The target is the DUF4177 domain-containing protein from Shewanella.

Target sequence: MIPFTITRLHTNFGIIKAKGLWEAQAVDSTQVNVLEQLSTDGWVELDVLHPANGQFIAAISPLVFQHLLSQQNA

Starting minibinder sequence: SSYEEMYESTKGRLQGASKEEVERVLAAAYNALLDARAKGKPEYRDFIRMLERLIAYIDPLLDRMDAAEAAQ

Backbone model:
Amino acid sequence: MIPFTITRLHTNFGIIKAKGLWEAQAVDSTQVNVLEQLSTDGWVELDVLHPANGQFIAAISPLVFQHLLSQQNA
Amino acid sequence: SSYEEMYESTKGRLQGASKEEVERVLAAAYNALLDARAKGKPEYRDFIRMLERLIAYIDPLLDRMDAAEAAQ
């Protein structure tokens, strides 16, 4: 698996910053290790290990994969 | 006063602004854009277009600021 950093990604949930590991050959391999959301007060870190954030992380993981894949194929 | 004036005024404010201030404006504009799109009313059409123009101005500005930081 390969490390990734996304400095800004526009989503239906706002603008996020993410770091983690991924593999282009495995659509469900993306692991988000650090997740931040841009607010009007700056970047706010979300605890990726807290169960309350599980649905949010599951929702953004395919968007992260698509973004990384699009960068690899450019 | 029109959306064109709001757009130009906001661009003027961003001249010489810090990266953090530009990011705060981006957050506000993007949240307003998502909210206006979700409501889906025709009276928001020009507001949405103004927000889209503003975000299109801000994204490359932040890319340049990020590149400048990386060069330090």
């Amino acid at each position: 698996m390969i490390p990734f950093t996304i400095t800004r990604l526009h989503t239906n949930f706002g603008i996020i910053k993410a770091k983690g590991l991924w593999e282009a050959q495995a659509v469900d391999s993306t692991q988000v290790n650090v997740l931040e959301q841009l607010s009007t007060d700056g970047w706010v870190e979300l605890d990726v290990l807290h169960p309350a954030n599980g649905q949010f992380i599951a929702a953004i993981s395919p968007l992260v994969f698509q973004h990384l894949l699009s960068q690899q194929n450019a | 006063s029109s959306y064109e004036e709001m757009y130009e005024s906001t661009k003027g404010r961003l001249q010489g602004a810090s990266k953090e201030e530009v990011e705060r404006v981006l957050a506000a504009a993007y949240n307003a854009l998502l909210d206006a799109r979700a409501k889906g009313k025709p009276e928001y059409r020009d507001f949405i277009r103004m927000l889209e123009r503003l975000i299109a101005y801000i994204d490359p500005l932040l890319d340049r600021m990020d590149a400048a930081e990386a060069a330090q």

All structures and binding outcomes here are predictions from modeled complexes, not measurements.

Round 1 tries Asp59Glu/Asp63Glu in the binder's third helix. In this variant, the predicted bond with the target is weaker than in the starting design. Both aspartates form salt bridges with Arg8 in a target loop, and Asp59 also makes a backbone hydrogen bond with Arg8 and a hydrogen bond to the target's His10. With the glutamates, the binder cannot be placed reliably. Glutamate keeps the charge but adds a methylene group, so the reach of the acid may matter at one or both sites. The starting design remains the running best.

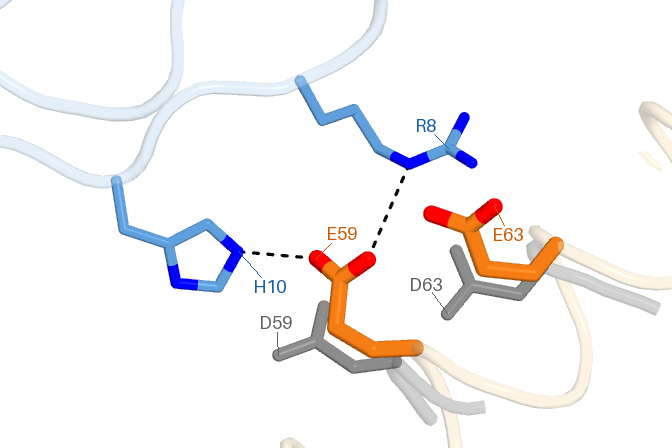
Asp59Glu/Asp63Glu is shown with the old side chains in gray, the new ones in orange, and the target's Arg8 and His10 in blue. Each close-up shows one of several predicted models, with close polar atoms joined by dashes; the description keeps to bonds found in a majority of the models.

In round 2, our model suggests that Glu4Asp/Pro60Ala enhances recognition of the target. Neither position, in the first and third helices respectively, holds a steady contact with the target before or after. Alanine suits a helix better than proline and might steady the backbone beside the binder's Asp59, but the two edits are not tested apart. Both are carried forward.

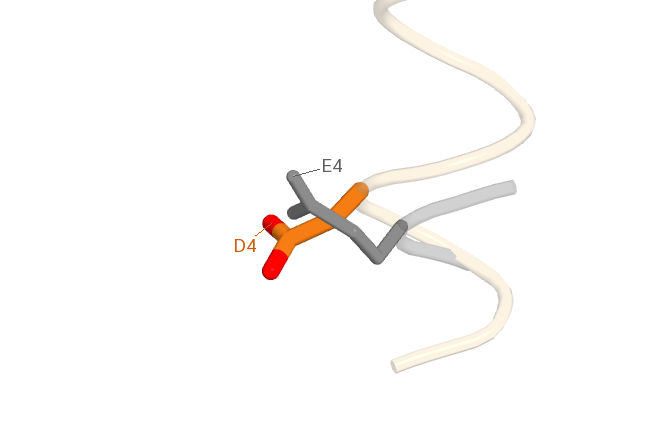
Glu4Asp is shown, with no target residue near enough to draw.

Round 3 swaps in Asp63Asn, and the design ends up a weaker binder in the prediction. Asparagine is about the size of aspartate but neutral, and the salt bridge with the target's Arg8 becomes a hydrogen bond. The binder's Asp59 also loses its hydrogen bond to the target's His10. Because the shape hardly changes, the likely lesson is that position 63 needs the charge itself. Asp63 stays.

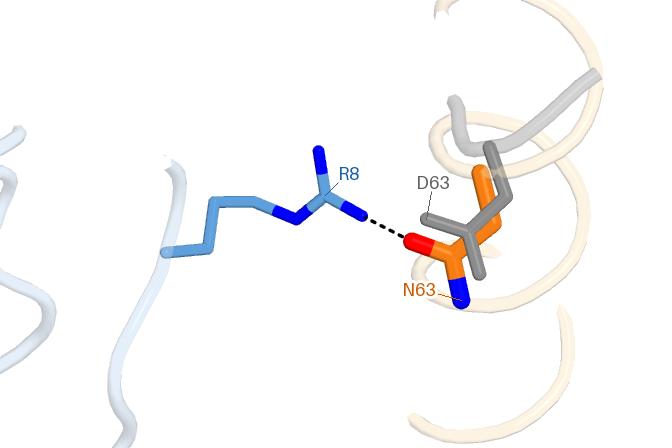
Asp63Asn is shown beside the target's Arg8.

Introducing Leu34Tyr into the binder's second helix in round 4 lowers its predicted affinity for the target. Tyrosine rests against the target's loop residue Asn12, just as leucine does. Contacts shift elsewhere: the binder's Tyr30 leaves the target's His10 and hydrogen-bonds to the backbone of Gly14, while the binder's Glu23 and Asp59 gain packing against the target's Leu38 and His10, respectively. The larger ring may nudge the interface into a poorer arrangement despite these additions. The edit is dropped.

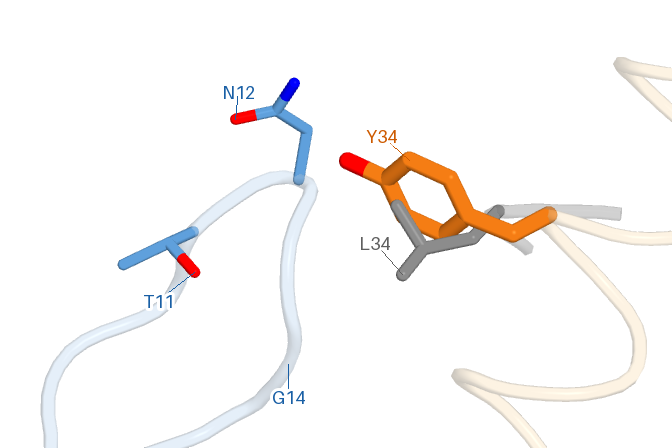
Leu34Tyr is shown with the target's Thr11, Asn12 and Gly14.

Introduce Leu34Met/Leu62Glu in round 5, and what you get is a large decline in predicted binding. Methionine gives up the contact with the target's Asn12. Glu62, in the third helix, still lies against the target's Arg8 and adds a salt bridge to it. The binder's Tyr30 and Asp59 shift as in round 4, and its Arg24 comes away from the target's Thr40. An extra salt bridge apparently cannot make up for the disturbed packing, though either edit could be responsible. Both leucines stay.

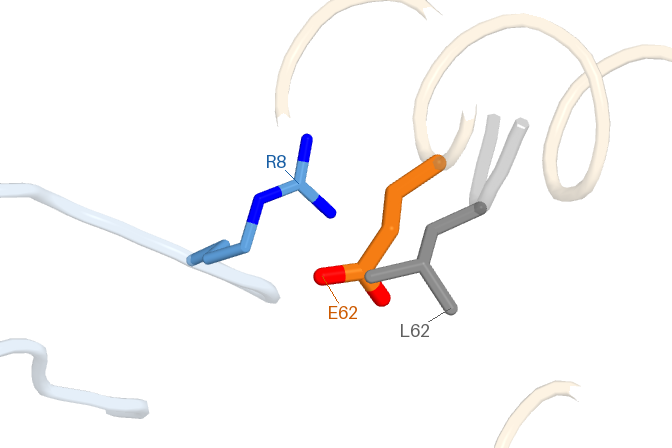
Leu62Glu is shown next to the target's Arg8.

In round 6's Leu26Tyr/Tyr30Val variant, the modeled bond with the target is far weaker than in the running best. Both positions lie in the second helix. Leu26 nestles against the target's strand residues Ile15 and Leu38, while Tyr30 covers the target's His10, Gly14 and Ile15 and hydrogen-bonds to the backbone of Thr11. The variant has no dependable bound arrangement. Tyrosine could crowd position 26, and valine has neither the reach nor the hydroxyl of Tyr30. Neither edit is kept.

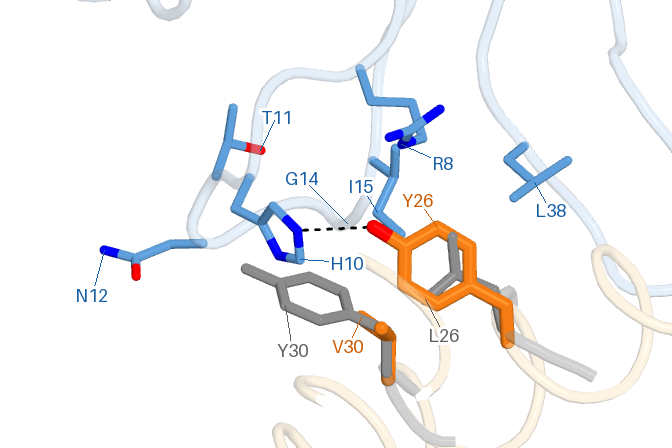
Leu26Tyr/Tyr30Val is shown among target residues including His10, Thr11, Gly14, Ile15 and Leu38.

For round 7, our model suggests that Glu23Met/Leu26Glu severely hinders recognition of the target. In the running best, Glu23 on the second helix accepts a hydrogen bond from the target's strand residue Trp43, a job methionine does poorly. Glutamate at 26 would meanwhile bring a charge up to the target's nonpolar Ile15 and Leu38. Both explanations are inferences, since the variant's placement is uncertain. The running best is unchanged.

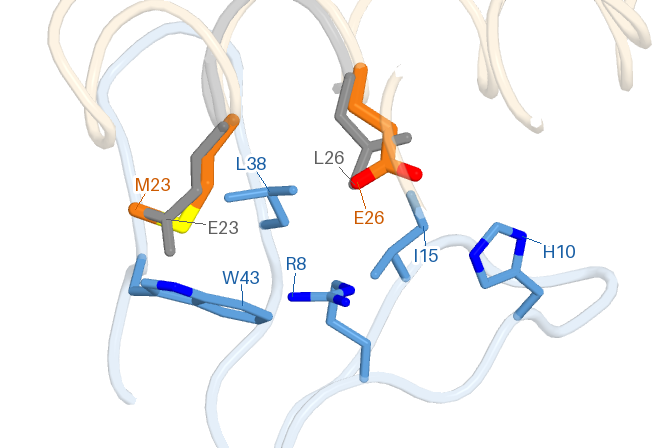
Glu23Met/Leu26Glu is shown with the target's Arg8, His10, Ile15, Leu38 and Trp43.

Swap in Leu26Met/Asp59Ser for round 8, and the design is expected to bind more weakly. Flexible, nonpolar methionine preserves the packing against the target's Ile15 and Leu38 and also reaches His10, while the binder's Glu23 picks up contact with Leu38. Serine, however, only grazes the target's Arg8, and the salt bridge and hydrogen bonds of Asp59 are gone. That loss is the likelier cause, although the pairing leaves methionine's own effect unknown. Both edits are set aside.

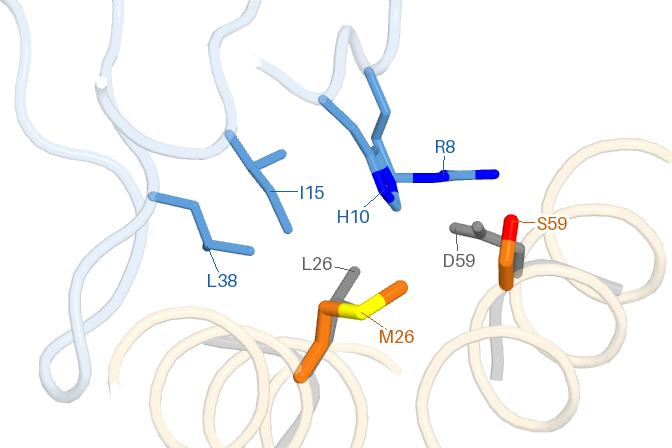
Leu26Met/Asp59Ser is shown with the target's Arg8, His10, Ile15 and Leu38.

In round 9, introducing Asp66Trp into the third helix sharply lowers the binder's computed affinity. Aspartate forms a salt bridge with the target's Arg8, whereas tryptophan leans on the neighboring Thr7. A large ring against a small polar loop residue seems a poor exchange for a charge pair, and Asp66 is retained.

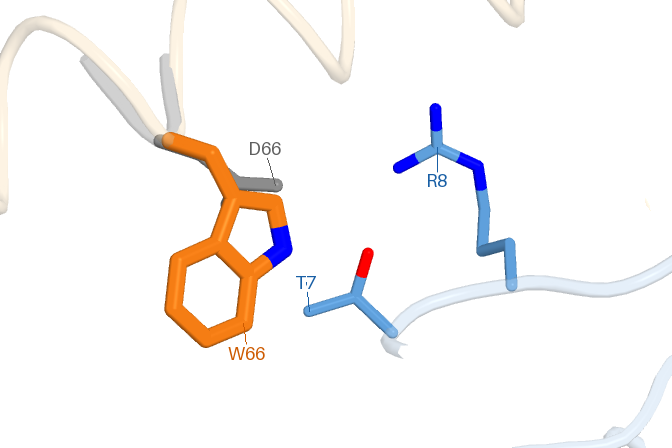
Asp66Trp is shown beside the target's Thr7 and Arg8.

Round 10 introduces Leu26Phe, and what you get is a steep decline in predicted binding. Leucine fits against the target's Ile15 and Leu38, but with phenylalanine the model finds no convincing way to seat the binder. Since this lone edit keeps the position hydrophobic, it points to shape: a rigid ring probably does not fit where leucine or methionine can. Leu26 stays.

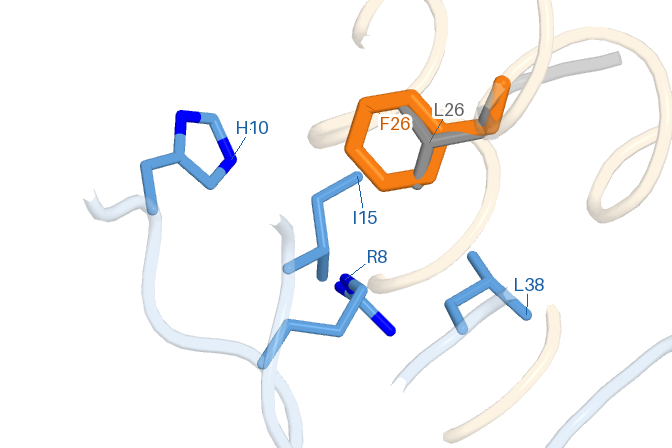
Leu26Phe is shown with the target's Arg8, His10, Ile15 and Leu38.

In the Glu20Lys variant of round 11, the predicted bond with the target is stronger than in the running best. This second-helix position has no lasting contact with the target as either residue, so the contacts do not explain the gain. Reversing the charge might improve longer-range electrostatics with the target or within the binder. Lys20 joins Asp4 and Ala60 in the running best.

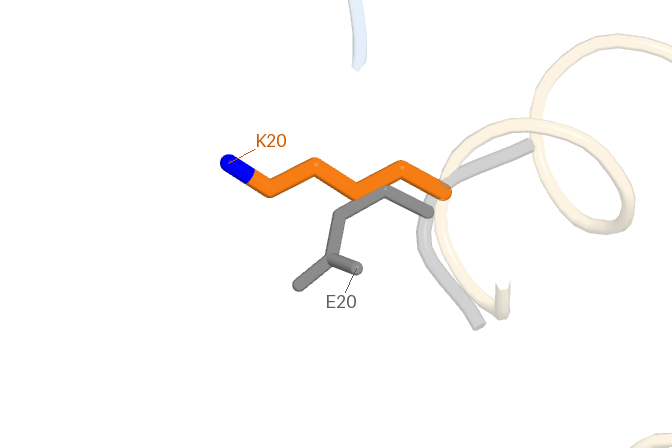
Glu20Lys is shown, with no target residue within drawing distance.

In round 12, our model suggests that Leu26Lys/Tyr30Phe greatly hinders recognition of the target. No trustworthy complex emerges, so only the old contacts offer clues. Lysine would put a charge against the target's Ile15 and Leu38, and phenylalanine lacks the hydroxyl for a hydrogen bond to the target's Thr11 backbone. The two costs cannot be separated here, and the pair is discarded.

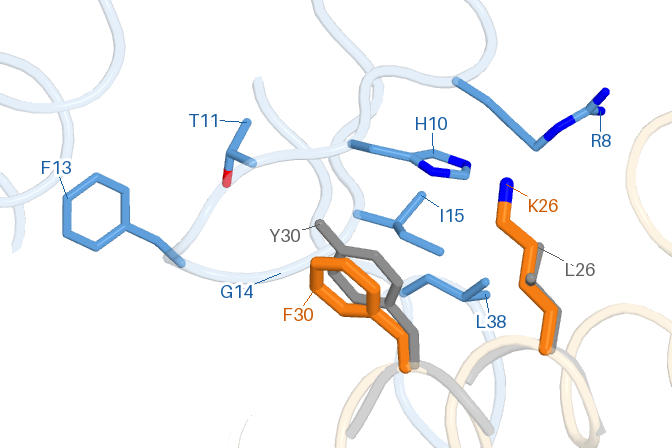
Leu26Lys/Tyr30Phe is laid onto the earlier design's pose, among target residues including His10, Thr11, Ile15 and Leu38.

Swap in Asp59Ala/Leu62Met for round 13, and the design ends up a far weaker binder by prediction. Alanine's methyl group cannot reproduce the polar side-chain contacts of Asp59 with the target's Arg8 and His10, and methionine may lie against Arg8 differently from leucine. The variant's position on the target is unresolved, but the result fits rounds 1 and 8, where pairs that replace Asp59 also lose ground. Neither edit goes forward.

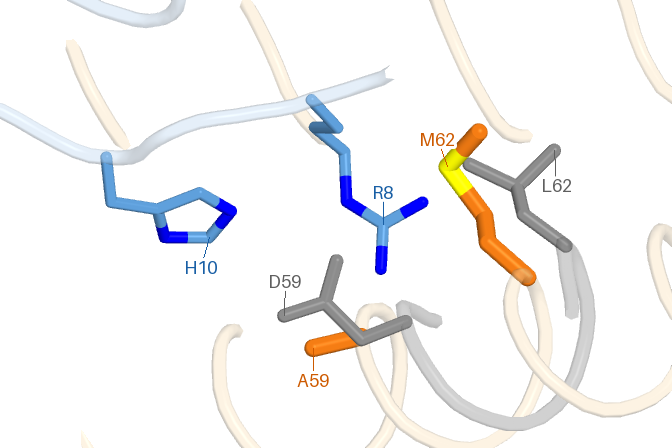
Asp59Ala/Leu62Met is shown near the target's Arg8 and His10.

Introducing Leu62Trp in round 14 greatly lowers the binder's expected affinity. Tryptophan keeps leucine's contact with the target's Arg8 and extends to Leu38 and Trp43. At the same time, the binder's Glu23 loses its hydrogen bond to Trp43, and its Asp66 loses the salt bridge with Arg8. The bulky ring appears to gain packing by displacing more valuable polar interactions. Leu62 is retained.

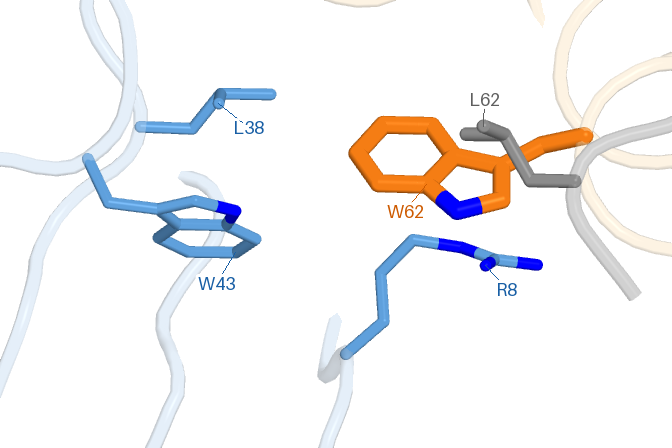
Leu62Trp is shown with the target's Arg8, Leu38 and Trp43.

Introduce Tyr30Asn/Asp63Gln in round 15, and what you get is a decline in modeled binding. Asparagine still meets the target's Ile15 but loses tyrosine's contacts with His10, Gly14 and the Thr11 backbone. Glutamine merely brushes the target's Arg8, and the binder's Asp59 also loses its salt bridge and backbone hydrogen bond with that residue. Both helices give up contacts, so each edit may contribute. The running best stands.

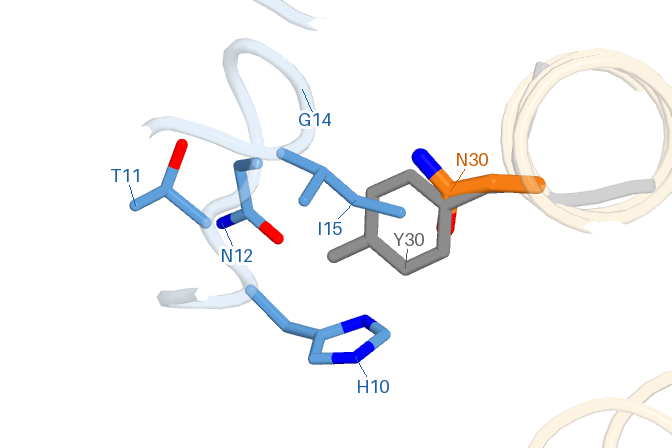
Tyr30Asn is shown with the target's His10, Thr11, Asn12, Gly14 and Ile15.

In round 16's Arg13Gln/Met65Ile variant, the computed bond with the target is stronger than in the running best. Position 13 in the first helix and position 65 in the third make no consistent target contact, before or after. An indirect effect on the binder's charge or helix packing is possible, but the contacts give no explanation and neither edit can be singled out. Both are kept.

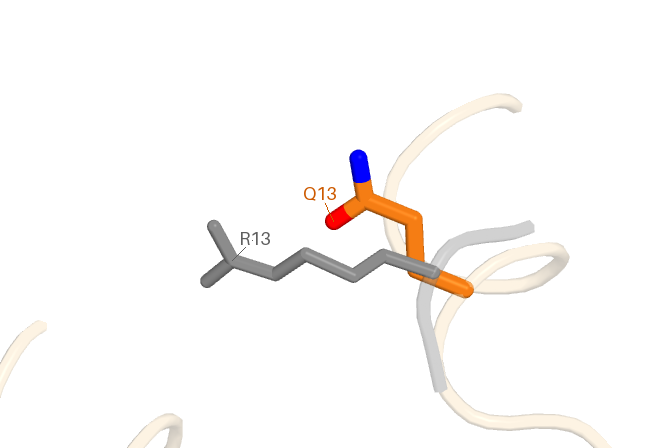
Arg13Gln is shown, with no target residue close enough to appear.

The best design overall carries Glu4Asp/Arg13Gln/Glu20Lys/Pro60Ala/Met65Ile. It is predicted to bind far better than the starting design, and its interface is modeled with confidence.

Final sequence: SSYDEMYESTKGQLQGASKKEVERVLAAAYNALLDARAKGKPEYRDFIRMLERLIAYIDALLDRIDAAEAAQ

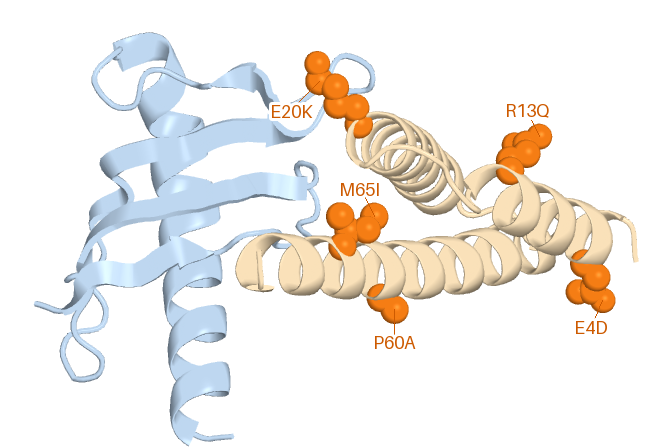
The whole final complex is shown with the target in pale blue, the binder in pale orange, and the side chains that differ from the start as orange spheres.

For this target, the predictions favor a binder whose third helix surrounds the target's Arg8 with short acidic side chains, Asp59, Asp63 and Asp66, with Leu62 packed alongside. Single edits support the residues at 62, 63 and 66, while the case for Asp59 rests on paired edits. On the second helix, they favor an aliphatic Leu26 against the target's Ile15 and Leu38, Leu34 against its Asn12, and, again judging from pairs, Tyr30 with both a ring to pack and a hydroxyl for the target's Thr11 backbone. The binder's Glu23, Arg24 and small Ala27 complete the interface along the target's Leu38, Ser39, Thr40 and Trp43.

The predictions argue against neutralizing or lengthening the aspartates, putting a charge at 26, trimming Tyr30, or placing aromatic rings at 26, 34, 62 or 66, even when new contacts appear. They favor keeping this contact surface intact and seeking gains at positions that make no steady contact with the target.